# Mutations in a minibinder against a Terasakiella DUF6641 family protein

Target, the DUF6641 family protein or possibly one domain of it: MMMTYLEKLKLEKEQKMNNQSPFERAKTKLLVNLDKQLKAAEAMVKGEKHLVERFAFVKADDGSKVKTLVKRPVRKWYWRDATGLVRFAVRVRNKRLELAAGKTDIVVGDDKELPAAIGVVMDAVKAGELDEPIRLTV

Starting minibinder, 91 residues: MEEELIREFREELRELARDPELYRIFKSVLRDFIREVEEDGYGDAFIDIEDIEDEVEERLPDYPPEVIEAFVFFVYNYVMEYLERREEEEE

In silico complex, binder last:
């Protein structure tokens, strides 16, 4: 009686290297991105620039485009509306997240209040208050 | 403008276009990112490769890494070209 070589091994179904659910990945990424927005907002209040490292495709000398780490401004989730008030919108999967029925935008008002408003959103995410809208994106 | 850019990229997209499902998904992802850029109201290069990677991996979970990388490359470069041309037209 001879065993095959494979019979000496414990074989199992494929296991994915990243075990997080789509929801868990989206929530983790949202917190990372909110921190980037917070740091950009804090810099804006101080009148400073805030640059982050991001990948971009940059043309090399031979004409090929190479994925390269560059420093660029953060994509801002905040802007000044037509009435002069600052608005902030949370984004997941590159879309504005609905925070309440039919409502995506937080009216912050004065730009000095923006860091505090972002902090409240981060606390809401950590507390699970945005879990349902996040699940709807995945 | 979008149709012009798709036409110009057609030669580079030939490998993806051999699979009509891939090409359809590419166009859908591309339109999603273009729409978001148009709705945001700020005008410089606002696309993060990681955002494109996340979306592509959600839509193409069973494809080889080289297909996903090519997909991400083309989406990124198309969106960047679109933004550059839009800025020139807005003066």

The target site was rich in lysine and arginine, including Lys29 on a helix, Lys65 and Lys67 on a strand, and Arg75, Arg91 and Arg93 in loops. Target Phe55, Ala56 and Phe57 formed a nonpolar patch. The binder faced this surface with helices 2, 3 and 4 and the loop between helices 2 and 3. All structures and binding outcomes here were predicted computationally, and none was measured experimentally.

## 1. Y42E/E55T

Binder Tyr42, in the loop, had no stable target contact, while Glu55 on helix 3 formed a salt bridge with target Arg93. Predicted binding was weaker than for the starting design, which remained the current lead. The mutant could not be placed reliably, possibly because it had lost that charge pair.

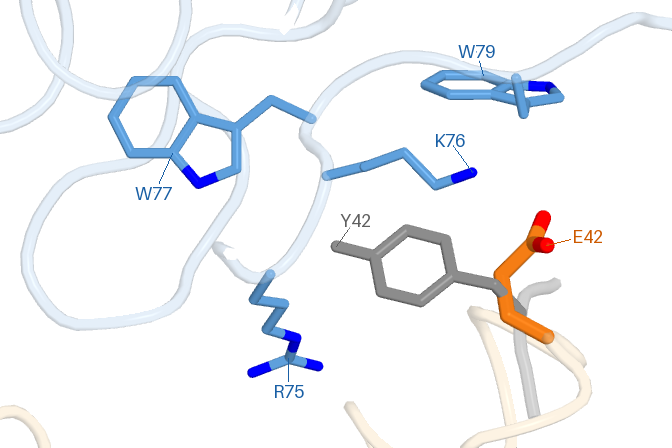
Y42E near target Arg75, Lys76 and Trp79, with the old side chain gray, the new one orange and target residues blue. Only one of the repeated predictions is pictured each time, with dashes for its possible hydrogen bonds; the discussion ignores those that don't recur across predictions.

## 2. D48Y/D54T

In the binder's loop, Asp48 rested against target Arg54, and on helix 3 Asp54 paired with target Lys29. Predicted affinity fell sharply, and no dependable pose emerged. Removing acids from beside basic residues probably cost electrostatic attraction.

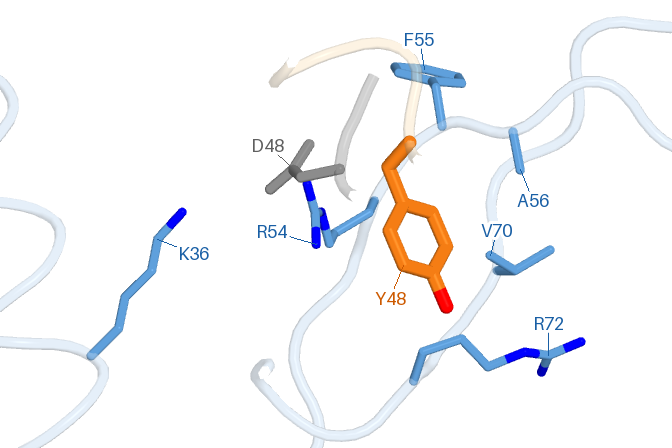
D48Y with target Lys36, Arg54 and Arg72.

## 3. I47P/I49V/F73T

Binder loop residue Ile47 had no consistent partner. Ile49 on helix 3 lay against the target's nonpolar patch, and Phe73 on helix 4 against target Phe57 and Lys65. Computed binding went down steeply, leaving the pose uncertain. The smaller side chains may have covered the patch poorly, or proline may have distorted the loop.

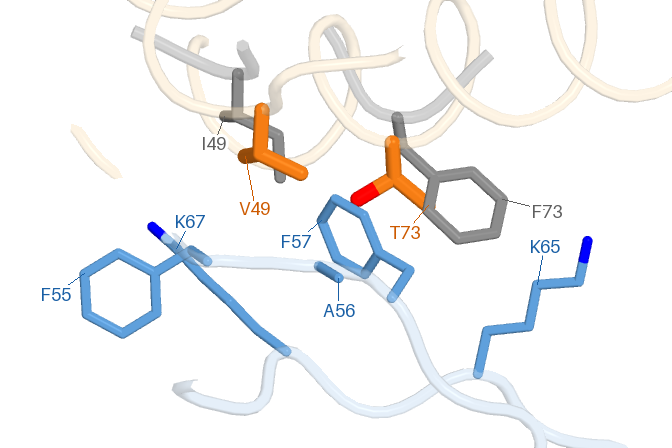
I49V and F73T beside target Phe55, Ala56, Phe57 and Lys65.

## 4. E3R/D44Q/E58A

Neither binder Glu3 on helix 1 nor Asp44 in the loop engaged the target steadily, whereas Glu58 on helix 3 paired with target Arg25. Predicted binding was stronger, and this mutant became the current lead.

Gln44 lay along target Arg75 and Lys76 and hydrogen-bonded to the latter's backbone, while the backbone of binder Phe46 gained a hydrogen bond to target Arg75. Ala58 only grazed target Arg93, and Arg3 found no partner. Better loop anchoring was the likeliest cause, although no mutation was tested alone.

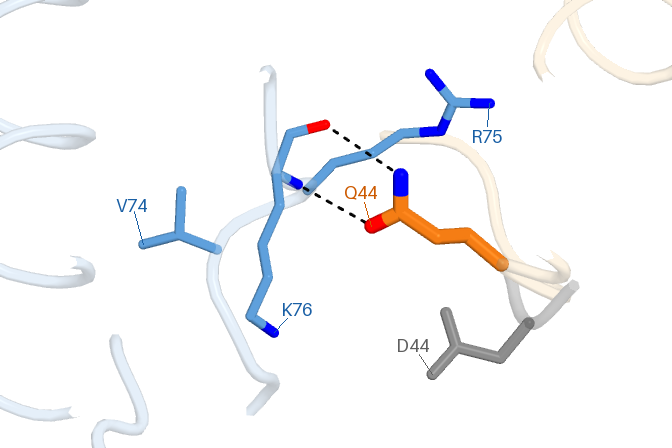
D44Q alongside target Val74, Arg75 and Lys76.

## 5. F33L/F73L

Binder Phe33 on helix 2 touched target Asn94, and Phe73 touched target Phe57 and Lys65. Predicted affinity was much lower, with no reliable complex. Leucine is also nonpolar, so one or both positions may have needed a broad aromatic face.

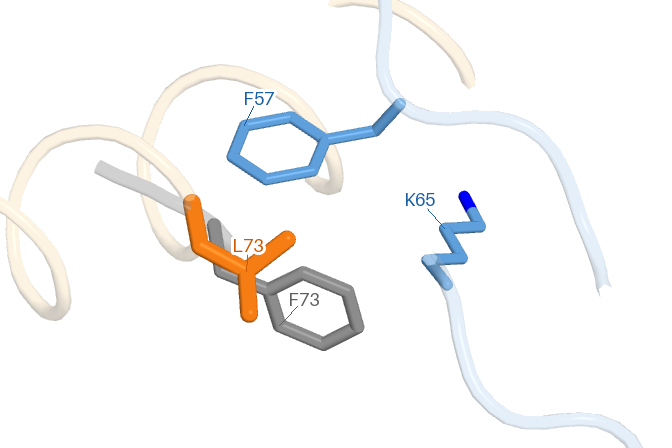
F73L next to target Phe57 and Lys65.

## 6. V72Y

Val72 on binder helix 4 made no lasting target contact. With tyrosine there, predicted binding was far weaker and the pose unresolved. The contacts did not explain this, though the bulky ring might have disturbed the binder's own packing.

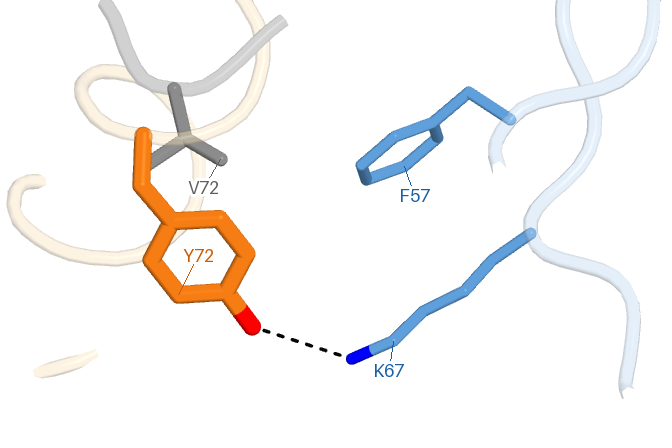
V72Y with target Phe57 and Lys67.

## 7. Q44L/F46I

Binder Gln44 and Phe46 both leaned on target Arg75 and tied the loop to the target through hydrogen bonds. Computed binding went down markedly, and no clear placement remained. Leucine cannot make glutamine's side-chain hydrogen bond, and branched isoleucine may have fitted the loop poorly.

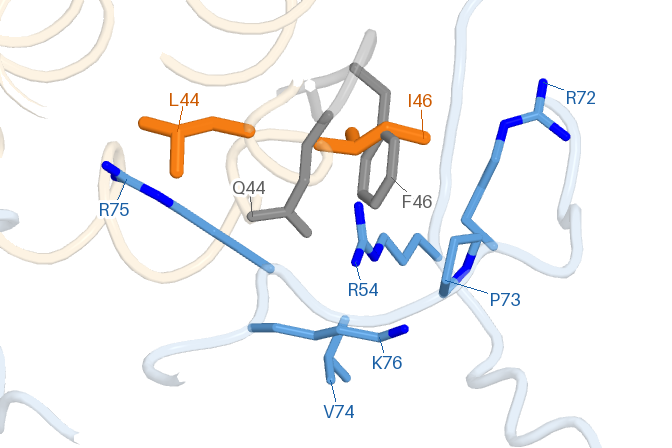
Q44L and F46I near target Val74, Arg75 and Lys76.

## 8. I49L

In the current lead, binder Ile49 contacted target Phe55 and Phe57. Predicted affinity rose, and the mutation was carried forward. Leu49 also reached target Ala56 and Lys67, and binder Glu50 gained a salt bridge to target Lys29. Leucine matches isoleucine in size but branches farther from the backbone, which probably suited the shape of the patch.

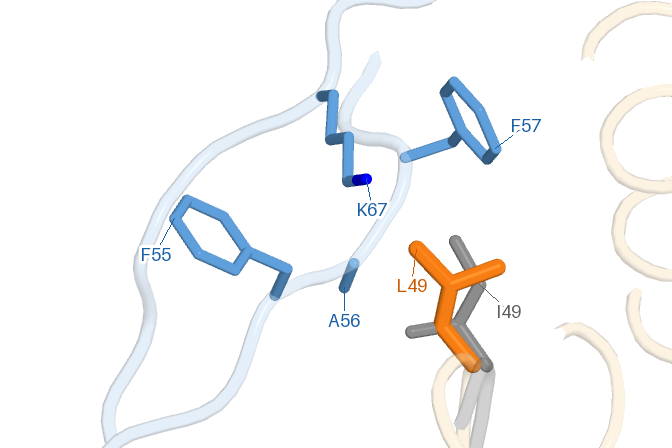
I49L beside target Phe55, Ala56, Phe57 and Lys67.

## 9. F46H/F73Y

Binder Phe46 lay on target Arg75, and Phe73 on target Phe57 and Lys65. The mutant's predicted affinity was lower. Both new rings kept the old contacts, although binder Ile47 lost a contact it had acquired with target Arg75. Such small changes explained little, but the more polar rings may have been costlier to bury.

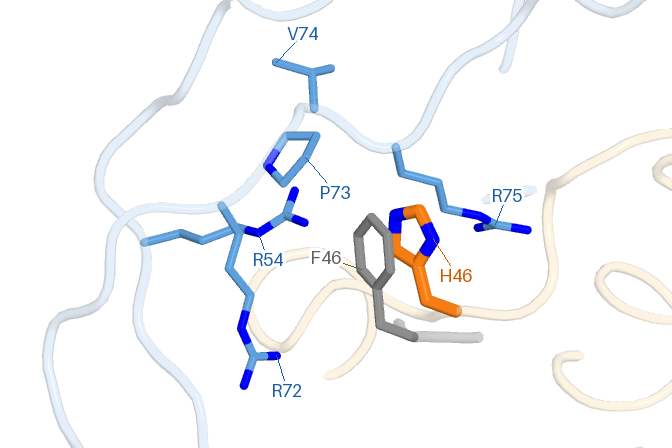
F46H among target Arg54, Arg72 and Arg75.

## 10. E8L/G41P/F46H

Binder Glu8 on helix 1 and Gly41 in the loop lacked stable target partners, while Phe46 held target Arg75. Predicted binding was much weaker, without a trustworthy pose. F46H had now appeared in two setbacks, but its effect could not be separated from the others.

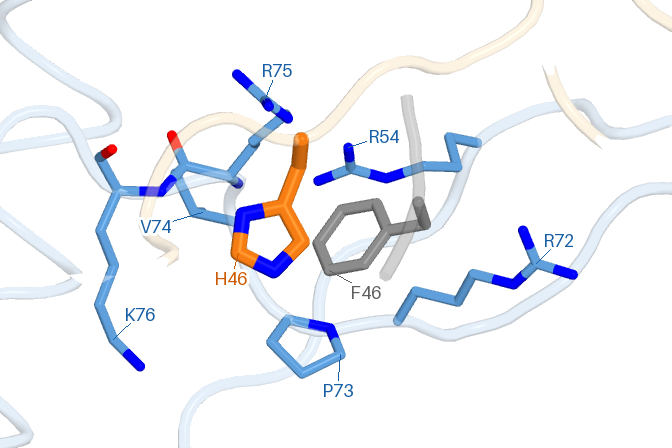
F46H overlaid on the current lead's pose, near target Arg72, Val74 and Arg75.

## 11. E39R/F73Y/N77V

Glu39 on binder helix 2 brushed target Arg96. On helix 4, Phe73 met target Phe57 and Lys65, and Asn77 hydrogen-bonded to that lysine. Computed binding went down.

Arg39 made a backbone hydrogen bond to target Arg96 and Tyr73 kept the ring's contacts, but Val77 scarcely reached target Lys65. Binder Gln44 also stopped packing against target Lys76, and Phe46 lost its hydrogen bond to target Arg75. These losses probably outweighed the gain.

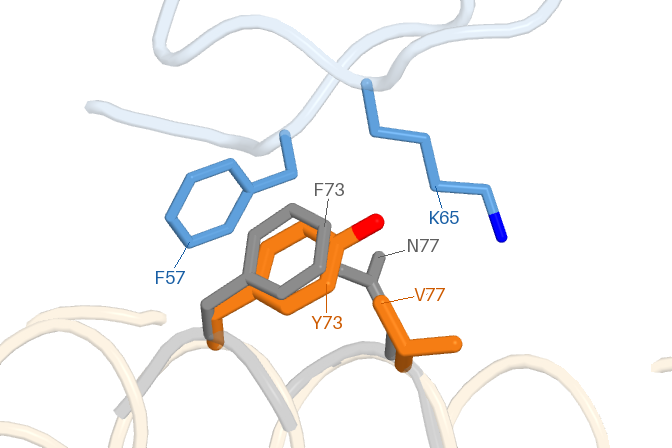
F73Y and N77V facing target Phe57 and Lys65.

## 12. L49K

Binder Leu49 covered the nonpolar patch and touched target Lys67. Predicted affinity fell steeply, and the binder had no settled position. A positive charge against phenylalanine rings and beside another lysine was probably hard to accommodate.

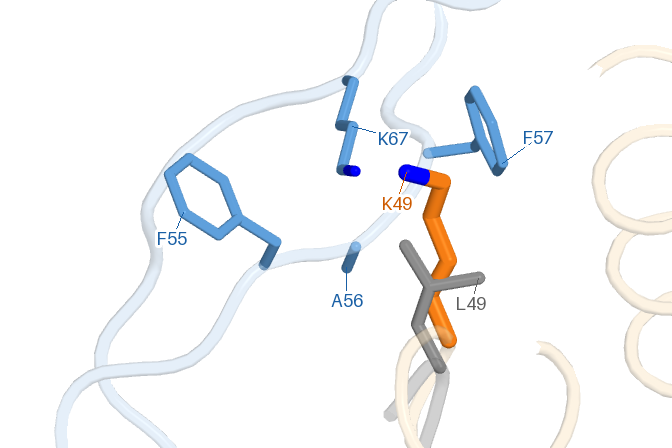
L49K overlaid on the current lead's pose, with target Phe55, Phe57 and Lys67.

## 13. G41P/A45P

Neither Gly41 nor Ala45 in the binder's loop touched the target consistently. Computed binding went up, making this mutant the current lead. Pro41 settled against target Trp79, Pro45 had no steady partner, and binder Glu36 left target Asn94. The new packing, a stiffer loop or both may have helped. G41P had also been in mutant 10, so its companions evidently mattered.

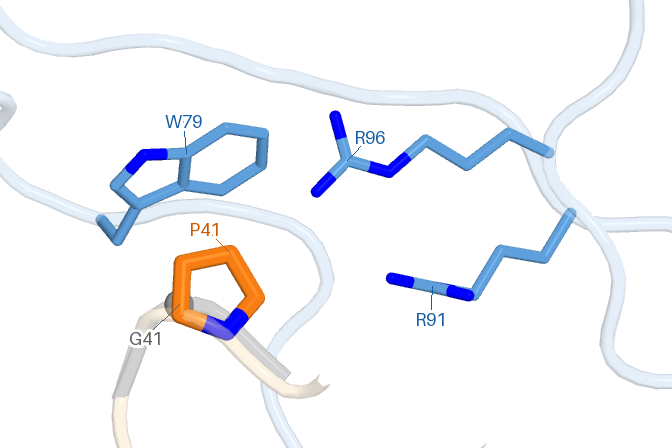
G41P near target Trp79, Arg91 and Arg96.

## 14. E39R/P41E/E53R

Binder Glu39 lightly touched target Arg96, Pro41 rested on target Trp79, and Glu53 on helix 3 paired with target Lys67. Predicted binding was weaker.

Arg39 and Glu41 made no stable contacts, and Arg53 sat near the like charge of target Lys67. The binder shifted, gaining salt bridges to target Arg54 and Arg72 but losing other contacts, including Asp40's bridge to target Arg75. Repulsion and lost proline packing were both plausible causes.

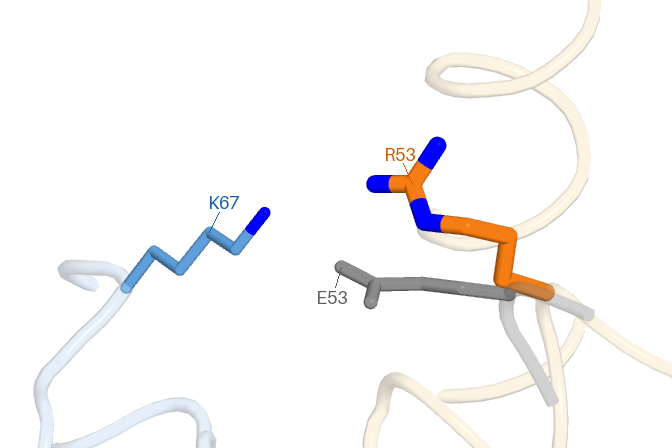
E53R opposite target Lys67.

## 15. Q44W/Y76K

Binder Gln44 hydrogen-bonded to the backbone of target Lys76, and binder Tyr76 on helix 4 lay against target Ala56 and Phe57. Predicted affinity was far lower, and no convincing pose was found. Tryptophan probably could not reproduce glutamine's bond, while lysine replaced an aromatic contact with a charge ill suited to this basic site.

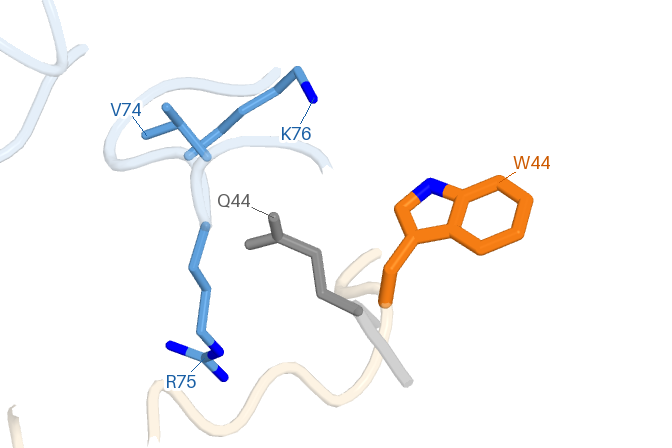
Q44W overlaid on the current lead's pose, beside target Val74, Arg75 and Lys76.

## 16. P41R/E50P

Binder Pro41 contacted target Trp79, and Glu50 on helix 3 bridged target Lys29 and Lys36. Computed binding went down sharply. Arg41 still reached the tryptophan but approached positively charged target Arg96, and Pro50 had no lasting contact. Repulsion, lost salt bridges and proline strain in the helix could each have contributed.

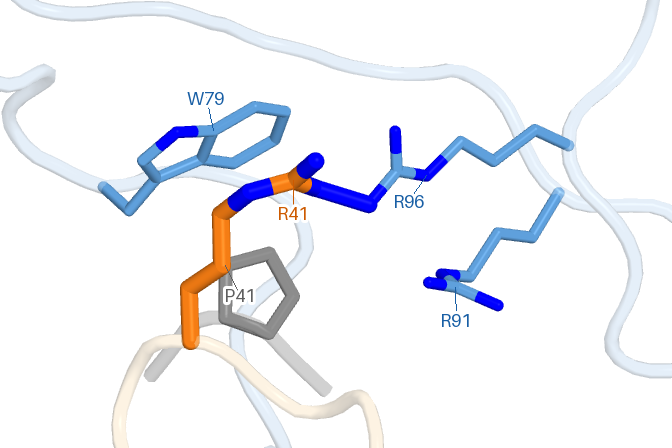
P41R with target Trp79, Arg91 and Arg96.

## 17. F46H/D54E

Binder Phe46 now lay across target Val74 and Arg75, and Asp54 paired with target Lys29. Predicted affinity fell. His46 kept the backbone bond to target Arg75 but packed against target Arg72 instead and hydrogen-bonded to the backbone of target Pro73. Glu54 retained the salt bridge and also touched target Arg93, while binder Tyr42 lost contact with target Trp79. The added polar contacts apparently did not repay the lost aromatic packing.

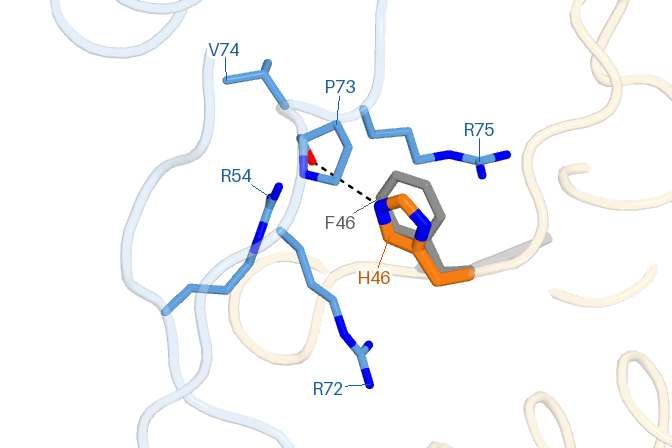
F46H beside target Arg72, Pro73, Val74 and Arg75.

## 18. Y42E/E91Q

By this stage binder Tyr42 rested on target Lys76 and Trp79, while the binder's terminal Glu91 had no stable partner. Predicted affinity was higher, and both mutations were kept.

Glu42 preserved that packing and added a salt bridge to target Lys76, the probable source of the gain. Gln91 remained unengaged, and binder Ile47 left target Arg75. Y42E had fared differently in mutant 1, perhaps because it came with E55T or because the loop was not yet positioned to use it.

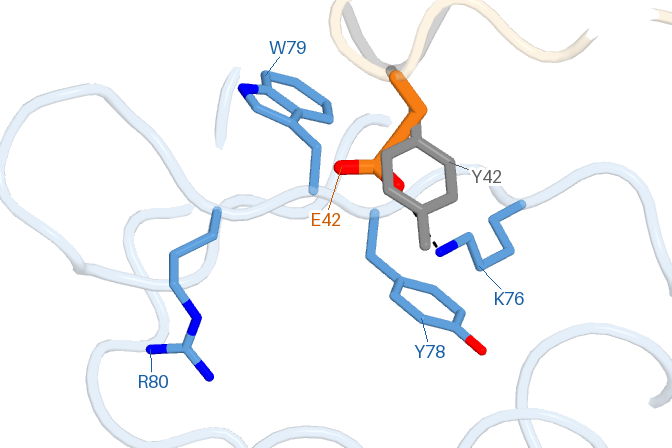
Y42E among target Lys76, Tyr78, Trp79 and Arg80.

## The final design and what the predictions favor

Mutant 18 was the best overall, with far stronger predicted binding than the starting design. It carried E3R/G41P/Y42E/D44Q/A45P/I49L/E58A/E91Q.

Final sequence: MERELIREFREELRELARDPELYRIFKSVLRDFIREVEEDPEGQPFIDLEDIEDEVEARLPDYPPEVIEAFVFFVYNYVMEYLERREEEEQ

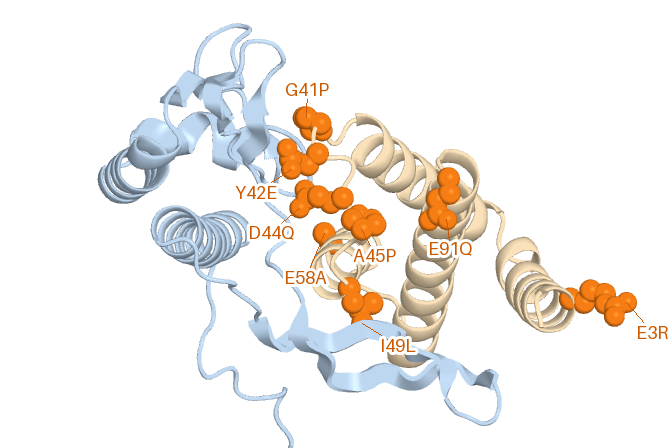
The final complex, with the target pale blue, the binder pale orange and side chains that differ from the start as orange spheres.

The predictions favor a binder that covers target Phe55, Ala56 and Phe57 with well-fitted hydrophobic side chains: leucine at binder position 49, the only gain traced to a single mutation, supported by Phe73 and Tyr76. Along target Val74 to Trp79, they favor a binder loop with prolines at 41 and 45, an acid at 42, a hydrogen-bonding glutamine at 44 and phenylalanine at 46. Around these, acids at binder positions 36, 40, 48, 50, 53, 54 and 55 pair with the target's lysines and arginines, while binder Phe33 and Asn77 meet target Asn94 and Lys65, respectively.

The predictions disfavor lysine at binder position 49 and tyrosine at 72. Less certainly, because these mutations came in combinations, they disfavor removing the paired acids above, placing positive charges near the target's own, and replacing Gln44 or the aromatic residues at 33, 46, 73 and 76.